# Swapping side chains in an antibody against a deazaflavin-dependent oxidoreductase

The target is a deazaflavin-dependent oxidoreductase, a nitroreductase family protein from Actinomycetes.

Target sequence: MFGSPLVGVVNRLFVGLLGAPVLGRFARRGLTRIRYVGRRSGRTVETPVGYRRAGDEIVINVLAPDKKVWWRNFTGDGGPITLLDVDGGRAGYAVAHRDARGRVEVRVRLG

Starting antibody Fv, with its heavy chain (HC) and light chain (LC) each numbered sequentially: VH: QVQLVQSGAEVKKPGASVKVSCKASGYDEPFAFDHWVRQAPGQGLEWMGRIIVIFDIIKYAPRLQDRVTMTRDTSTSTVYMELSSLRSEDTAVYYCARSLWLNRGLEYWGQGTTVTVSS VL: DVVMTQSPLSLPVTLGQPASISCKSSQSDDDDDGNYNANWFQQRPGQSPRRLIYEVHKRASGVPDRFSGSGSGTDFTLKISRVEAEDVGVYYCMQNVDHRLTFGQGTRLEIK

Predicted structure:
């Protein structure tokens, strides 16, 4: 269902982030706790992540994705998320994508 | 807090469409989920779908996805549910209900809109 | 495709006596945690539903402490310690799974 315009937007944003000045890219990196509700459990979960930011887009590269469950909450159509330590707490919508090499990227559009 | 105020009762013939509105007053919570739930006479509650207004992201109940459309008008804090190809079994009270961010249940409910489908 | 199954569907109770309503989710119990969320709603005659319990056991604002919720795994219970006349109505359990809401069939509570 997310196979056309959203994927294209995510790819262009990724290329744009790589083109940023070194100082600008460093200033746009951060750590945040994310908060979400488990799709199956319905329980509220918090976990720390590292991220990169360009405007209202957040990109999380998931380290050791096969050993983590949190990003699976955002596969398919994605899901709502809160970035607790971004701009004093921001709501967003997250979509996880796993590439052919097994790398996982979670992209968040801030609201 | 927020109040959800729905449009008035509708009487429709089979095959027609109906569009019900739900306006949020006291707008203090932009990051909420707006659901539609209906209840046929003497029956239980049936979830129809949900829209996340700020992102315009919609999930429909699979049983209704071919006939239901949800939209929003952010300038008036209003969401809409349109049900097409009406049948007599669509006779029900239609509720909008709001879930707070992080899905803590349906905290606010509209007053309901009676839709009657009769030939 | 979660199904929430309530029992009983009809619950006549004498004023002042306790009432208990059961709800079971069809979710798989082979998850690591096995603990799931559920919500309870009350619908008085002629009114919109209102939230009673969220996150299994938490009472919503304005709900009397005679209402309590509990759960273990996929089994959930709503209890009313002493039924009052204003408790007449239909009670629904609900889960939100994969961004879809599923209600139980409802339990009609009546004073006998």
């Amino acid at each position: 269902m997310f196979g056309s315009p959203l994927v294209g937007v995510v790819n262009r944003l990724f290329v744009g982030l790589l083109g940023a000045p070194v100082l600008g890219r460093f200033a746009r990196r951060g750590l945040t706790r994310i908060r979400y509700v488990g799709r199956r459990s319905g329980r509220t979960v918090e976990t720390p992540v590292g991220y990169r930011r360009a405007g209202d887009e957040i990109v999380i590269n998931v380290l050791a994705p096969d050993k983590k469950v949190w990003w699976r909450n955002f596969t398919g159509d994605g899901g709502p998320i809160t970035l607790l330590d971004v701009d004093g707490g921001r709501a967003g919508y997250a979509v996880a994508h796993r590439d052919a090499r097994g790398r996982v990227e979670v992209r968040v559009r801030l609201g | 807090q927020v109040q959800l105020v729905q449009s008035g009762a509708e009487v429709k013939k089979p095959g027609a469409s109906v569009k019900v509105s739900c306006k949020a007053s006291g707008y203090d919570e932009p990051f909420a989920f707006d659901h539609w739930v209906r209840q046929a006479p003497g029956q239980g509650l049936e979830w129809m779908g949900r829209i996340i207004v700020i992102f315009d992201i919609i999930k429909y109940a699979p049983r209704l996805q071919d006939r239901v459309t949800m939209t929003r008008d952010t300038s008036t804090s209003t969401v809409y549910m349109e049900l097409s190809s009406l049948r007599s079994e669509d006779t029900a009270v239609y509720y909008c209900a709001r879930s707070l961010w992080l899905n803590r249940g349906l905290e606010y409910w509209g007053q309901g809109t009676t839709v009657t489908v009769s030939s | 495709d979660v199904v929430m199954t309530q029992s009983p569907l009809s619950l006549p109770v004498t004023l002042g006596q306790p009432a208990s309503i059961s709800c079971k989710s069809s979710q798989s119990d082979d998850d690591d945690d096995g603990n799931y969320n559920a919500n309870w709603f009350q619908q008085r005659p002629g009114q919109s539903p209102r939230r009673l319990i969220y996150e299994v056991h938490k009472r919503a604002s304005g709900v009397p402490d005679r209402f309590s919720g509990s759960g273990s795994g996929t089994d959930f219970t709503l209890k009313i310690s002493r039924v009052e006349a204003e408790d007449v109505g239909v009670y629904y359990c609900m889960q939100n799974v994969d961004h879809r809401l599923t209600f139980g069939q409802g339990t009609r509570l009546e004073i006998k």

All structures and binding effects here come from computation rather than measurement.

## Trial 1: LC aspartate 29 to phenylalanine

LC Asp29, in the CDR-L1 loop, has no consistent contact with the target. Swapping it for phenylalanine is predicted to be very harmful.

The variant has no reliable binding position, and the contacts don't explain why. The aspartate may help shape its loop.

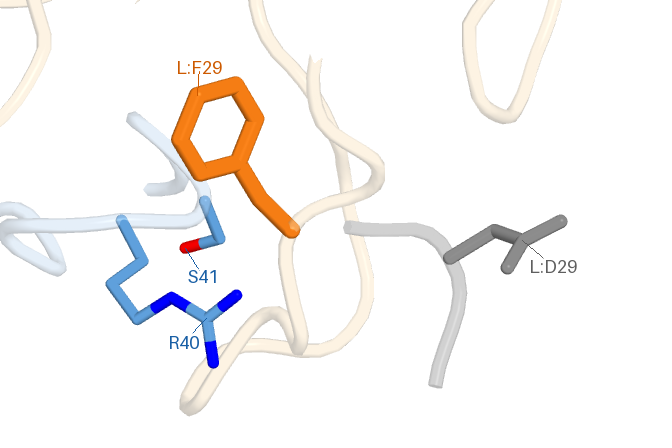
LC aspartate 29 to phenylalanine, overlaid on the earlier design's pose, with the old side chain in gray, the new one in orange and target Arg40 and Ser41 in blue. Dashes in these pictures mark polar contacts in a single prediction; only those that persist from model to model count as bonds in the text.

## Trial 2: LC tyrosine 36 to alanine

In the same loop, LC Tyr36 rests against target Arg40 and Ser41. With alanine here, the antibody is predicted to bind far more weakly.

No convincing arrangement of the complex emerges. An aromatic ring offers arginine a broad surface to lie against, which a methyl group probably cannot replace.

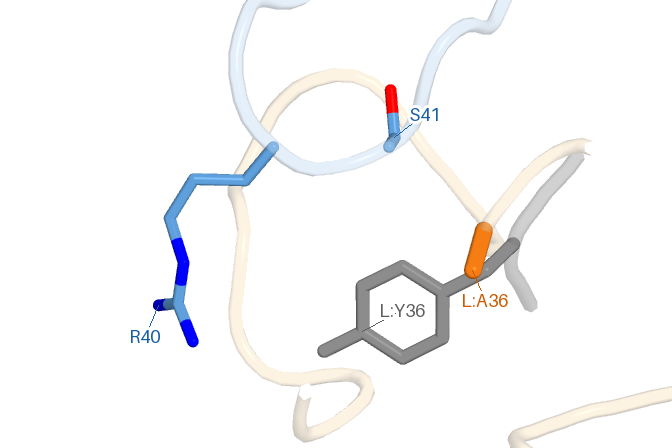
LC tyrosine 36 to alanine, overlaid on the earlier pose beside target Arg40 and Ser41.

## Trial 3: HC tryptophan 101 to isoleucine

HC Trp101, in CDR-H3, touches target Pro80 and Ala91 and hydrogen-bonds to Thr82. The swap to isoleucine is predicted to be harmful.

Isoleucine keeps no regular contact, although HC Asn103 now meets target Val37 and LC His99 meets target Pro80. These gains apparently fail to compensate for replacing a hydrogen-bonding ring with a branched hydrocarbon.

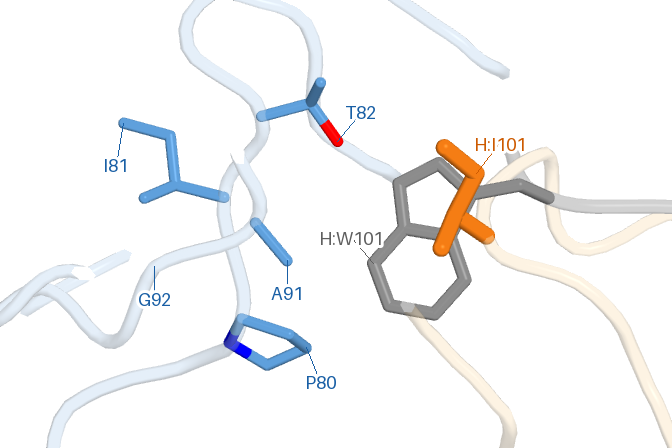
HC tryptophan 101 to isoleucine, with target Pro80, Thr82 and Ala91.

## Trial 4: HC isoleucine 57 to proline

HC Ile57, in CDR-H2, leans on target Tyr93. Proline is predicted to be highly harmful here.

The antibody can no longer be placed with confidence. Proline restricts the backbone and lacks an amide hydrogen, so it may distort the loop as well as change the surface facing the target's tyrosine.

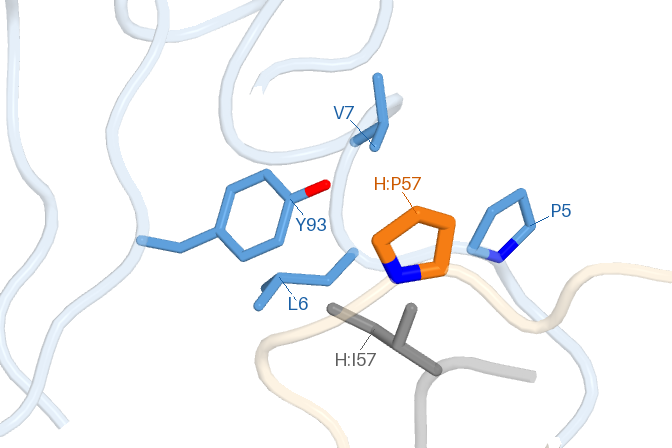
HC isoleucine 57 to proline, with target Pro5, Leu6, Val7 and Tyr93.

## Trial 5: LC aspartate 98 to lysine

LC Asp98, in CDR-L3, holds target Arg39 through a salt bridge and a hydrogen bond between backbones. The lysine variant is predicted to bind much more weakly.

Its position on the target is uncertain. Charge reversal is the likely cause, since it turns attraction to the arginine into repulsion.

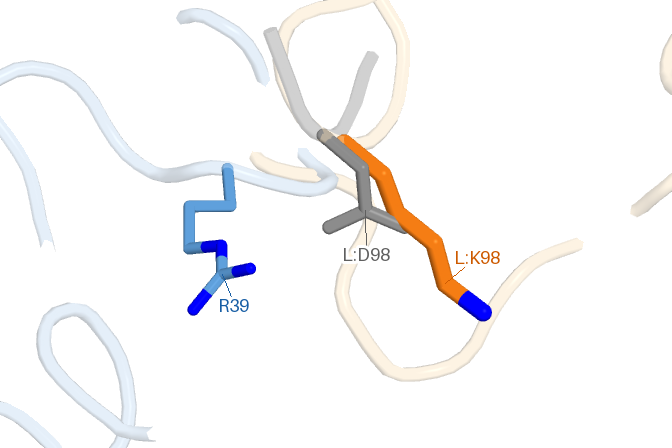
LC aspartate 98 to lysine, overlaid on the earlier pose beside target Arg39.

## Trial 6: HC leucine 102 to valine

HC Leu102, in CDR-H3, lies against target Arg35. Shortening it to valine is predicted to be very harmful.

There is no dependable pose to inspect. Valine is still hydrophobic, but it branches closer to the backbone, so it may fall short of the target or favor another loop shape.

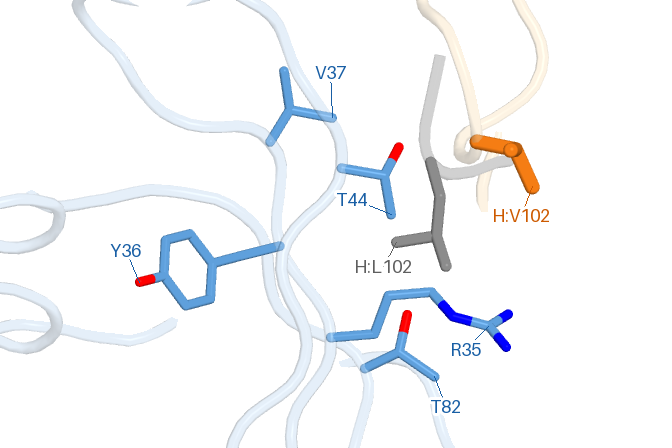
HC leucine 102 to valine, with target Arg35, Tyr36, Val37, Thr44 and Thr82.

## Trial 7: HC phenylalanine 55 to tyrosine

HC Phe55, in CDR-H2, nestles among target Gly92, Tyr93, Arg109, Leu110 and Gly111. With tyrosine, the design is predicted to bind far more weakly.

The complex has no clear arrangement. Tyrosine adds only a hydroxyl, which suggests that this patch lacks either room or a hydrogen-bond partner for it.

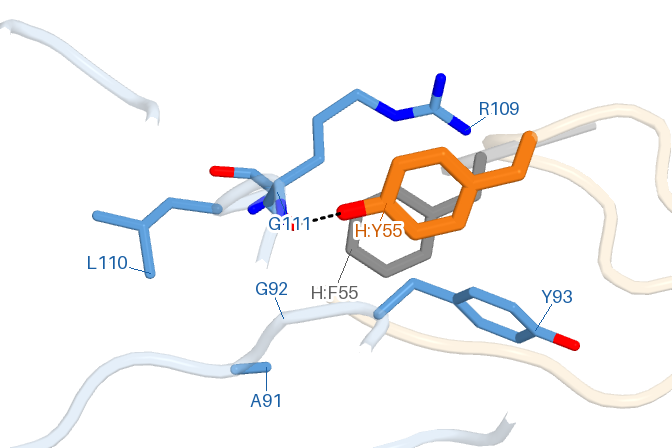
HC phenylalanine 55 to tyrosine, with target Gly92, Tyr93, Arg109, Leu110 and Gly111.

## Trial 8: LC tyrosine 36 to serine

This trial returns to LC Tyr36, the ring beside target Arg40 and Ser41. Serine is predicted to be very harmful.

As with alanine, no trustworthy pose results. Keeping a hydroxyl is not enough, so the ring's surface and reach are probably what matter.

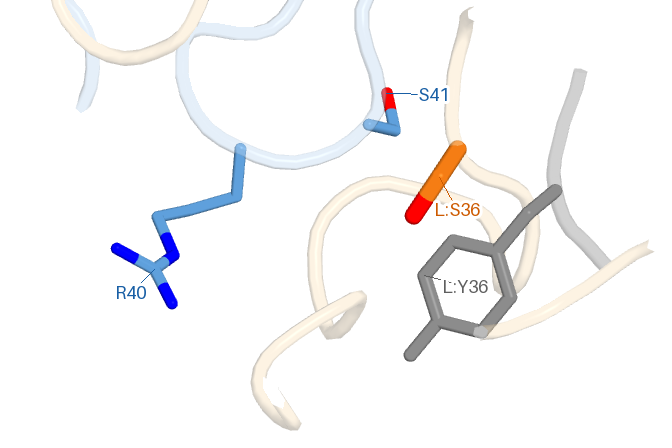
LC tyrosine 36 to serine, with target Arg40 and Ser41.

## Trial 9: HC tryptophan 101 to leucine

Leucine now replaces HC Trp101, which contacts target Pro80, Thr82 and Ala91. The variant is predicted to bind much more weakly, leaving the starting antibody as the best design so far.

Its binding position is unresolved. Together with isoleucine, this suggests that hydrophobic bulk alone does not satisfy this site.

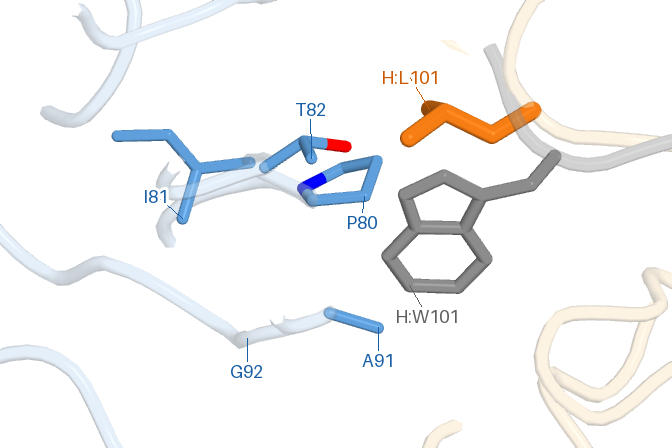
HC tryptophan 101 to leucine, with target Pro80, Thr82 and Ala91.

## Trial 10: HC tryptophan 101 to histidine

Histidine takes the place of the same tryptophan, next to target Pro80, Thr82 and Ala91. The swap is predicted to be helpful, and this variant becomes the best design so far.

HC His101 itself has no persistent target contact. Instead, HC Phe31 and Leu102 reach target Pro80, and HC Asn103 meets target Val37. Meanwhile, HC Leu102 leaves target Arg35, and LC His99 stops resting on target Arg39.

A compact, polar ring may let its neighbors close around target Pro80. Making room cannot be the whole explanation, because isoleucine and leucine are also smaller than tryptophan.

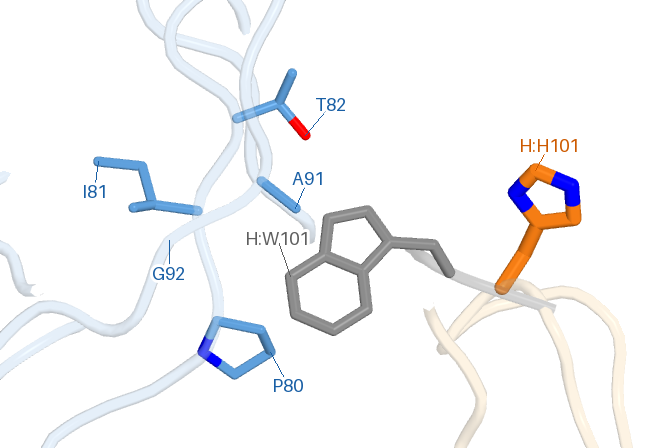
HC tryptophan 101 to histidine, with target Pro80, Thr82 and Ala91.

## Trial 11: HC arginine 104 to threonine

HC Arg104, in CDR-H3, has no regular partner on the target. With threonine here, the antibody is predicted to bind more tightly, so the best design so far now carries both HC His101 and Thr104.

Threonine has no regular partner either. Elsewhere, HC Ile52 gains contact with target Pro80, HC Phe55 reaches target Ala91, and HC Leu102 returns to target Arg35. HC Asn103 loses its contact with target Val37 and a hydrogen bond to target Thr44.

The benefit is probably indirect. Threonine may reshape the loop, or removing a positive charge may ease the approach to an arginine-rich target.

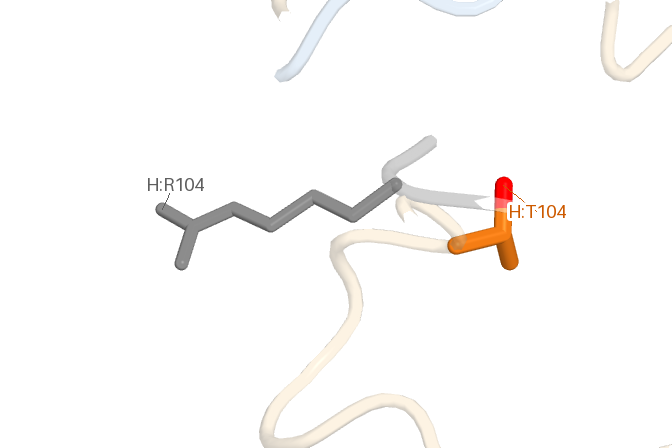
HC arginine 104 to threonine, with no target residue near enough to be drawn.

## Trial 12: LC asparagine 37 to glutamine

LC Asn37, in CDR-L1, hydrogen-bonds to the backbones of target Ser41 and Gly42 and sits against Gly42 and Arg43. Glutamine is predicted to be harmful, and is not kept.

The packing and the backbone pairing with target Ser41 survive, but the hydrogen bond to Gly42 disappears. The extra methylene likely pushes the amide out of alignment.

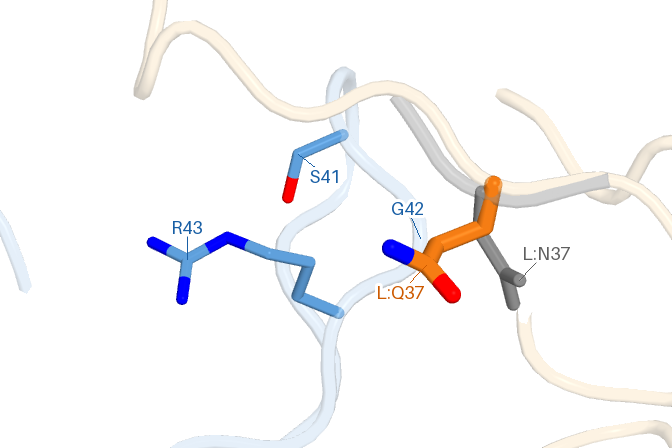
LC asparagine 37 to glutamine, with target Ser41, Gly42 and Arg43.

## Trial 13: LC valine 97 to lysine

LC Val97, in CDR-L3, only grazes target Arg39 and Arg40. The lysine variant is predicted to bind far more weakly than the best design so far.

Lysine settles against target Arg40, and LC His99 gains a hydrogen bond to target Arg39, but LC Gln27 loses its bond to the backbone of target Arg40. That loss, along with a positive charge beside the arginines, plausibly outweighs the gains.

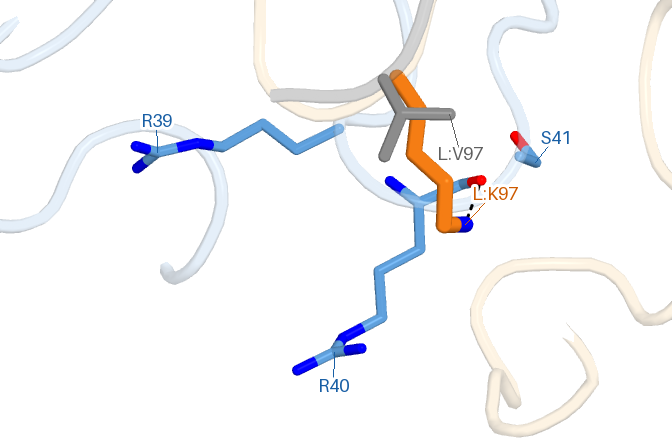
LC valine 97 to lysine, with target Arg39, Arg40 and Ser41.

## Trial 14: HC histidine 101 to phenylalanine

HC His101 makes no lasting contact with the target. Swapping it for phenylalanine is predicted to be very harmful, so histidine stays.

The new ring touches target Pro80, Ile81 and Ala91, while HC Phe31 loses target Pro80 and HC Phe55 loses target Ala91. Phenylalanine seems to compete with other antibody residues for the same surface, gaining contact at their expense.

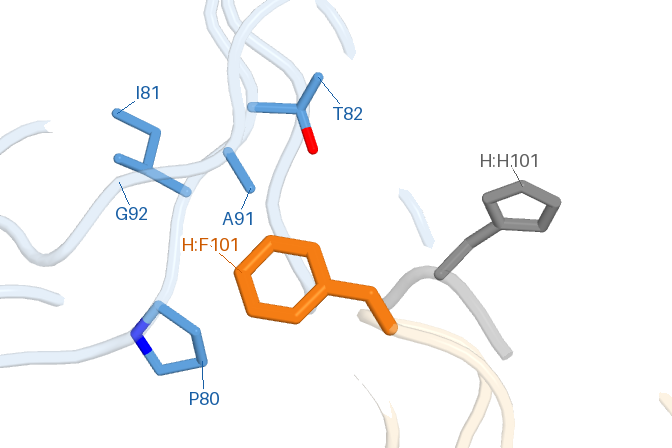
HC histidine 101 to phenylalanine, with target Pro80, Ile81 and Ala91.

## The resulting design

The best design overall combines HC tryptophan 101 to histidine with HC arginine 104 to threonine. It is predicted to bind much more tightly than the start, with moderate confidence in its modelled interface.

Final sequence: VH: QVQLVQSGAEVKKPGASVKVSCKASGYDEPFAFDHWVRQAPGQGLEWMGRIIVIFDIIKYAPRLQDRVTMTRDTSTSTVYMELSSLRSEDTAVYYCARSLHLNTGLEYWGQGTTVTVSS VL: DVVMTQSPLSLPVTLGQPASISCKSSQSDDDDDGNYNANWFQQRPGQSPRRLIYEVHKRASGVPDRFSGSGSGTDFTLKISRVEAEDVGVYYCMQNVDHRLTFGQGTRLEIK

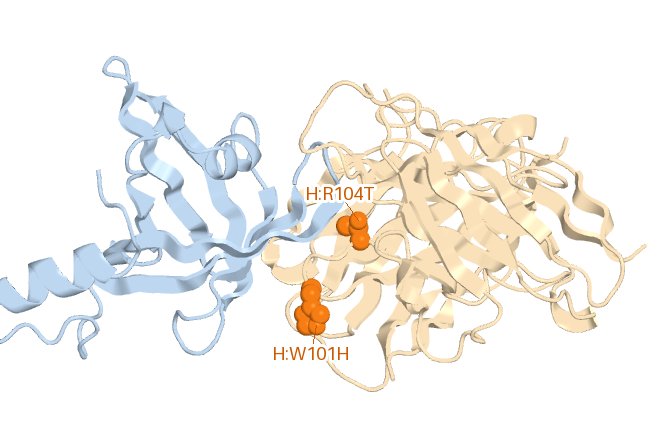
The whole final complex, with the target in pale blue, the antibody in pale orange and the changed side chains, HC His101 and Thr104, as orange spheres.

## What this target wants from a binder

On the HC side, the predictions favor closely fitted hydrophobic side chains. HC Phe31, Phe33, Ile52 and Leu102 gather around target Pro80, while HC Phe55 and Ile57 cover target Tyr93. Histidine is the favored residue among those tried at HC 101, and threonine is preferred to arginine at HC 104, though neither holds the target directly.

On the LC side, they favor a match to the target stretch from Arg39 to Arg43: an acid at LC 98, an aromatic ring at LC 36 and asparagine's short amide at LC 37, with LC Gln27 bonding to the target backbone.

The predictions argue against lysine at LC 97 or 98, small residues at LC 36, phenylalanine at LC 29, proline at HC 57 and purely hydrophobic side chains at HC 101. Even conservative swaps, to tyrosine at HC 55, valine at HC 102 or glutamine at LC 37, are expected to weaken binding.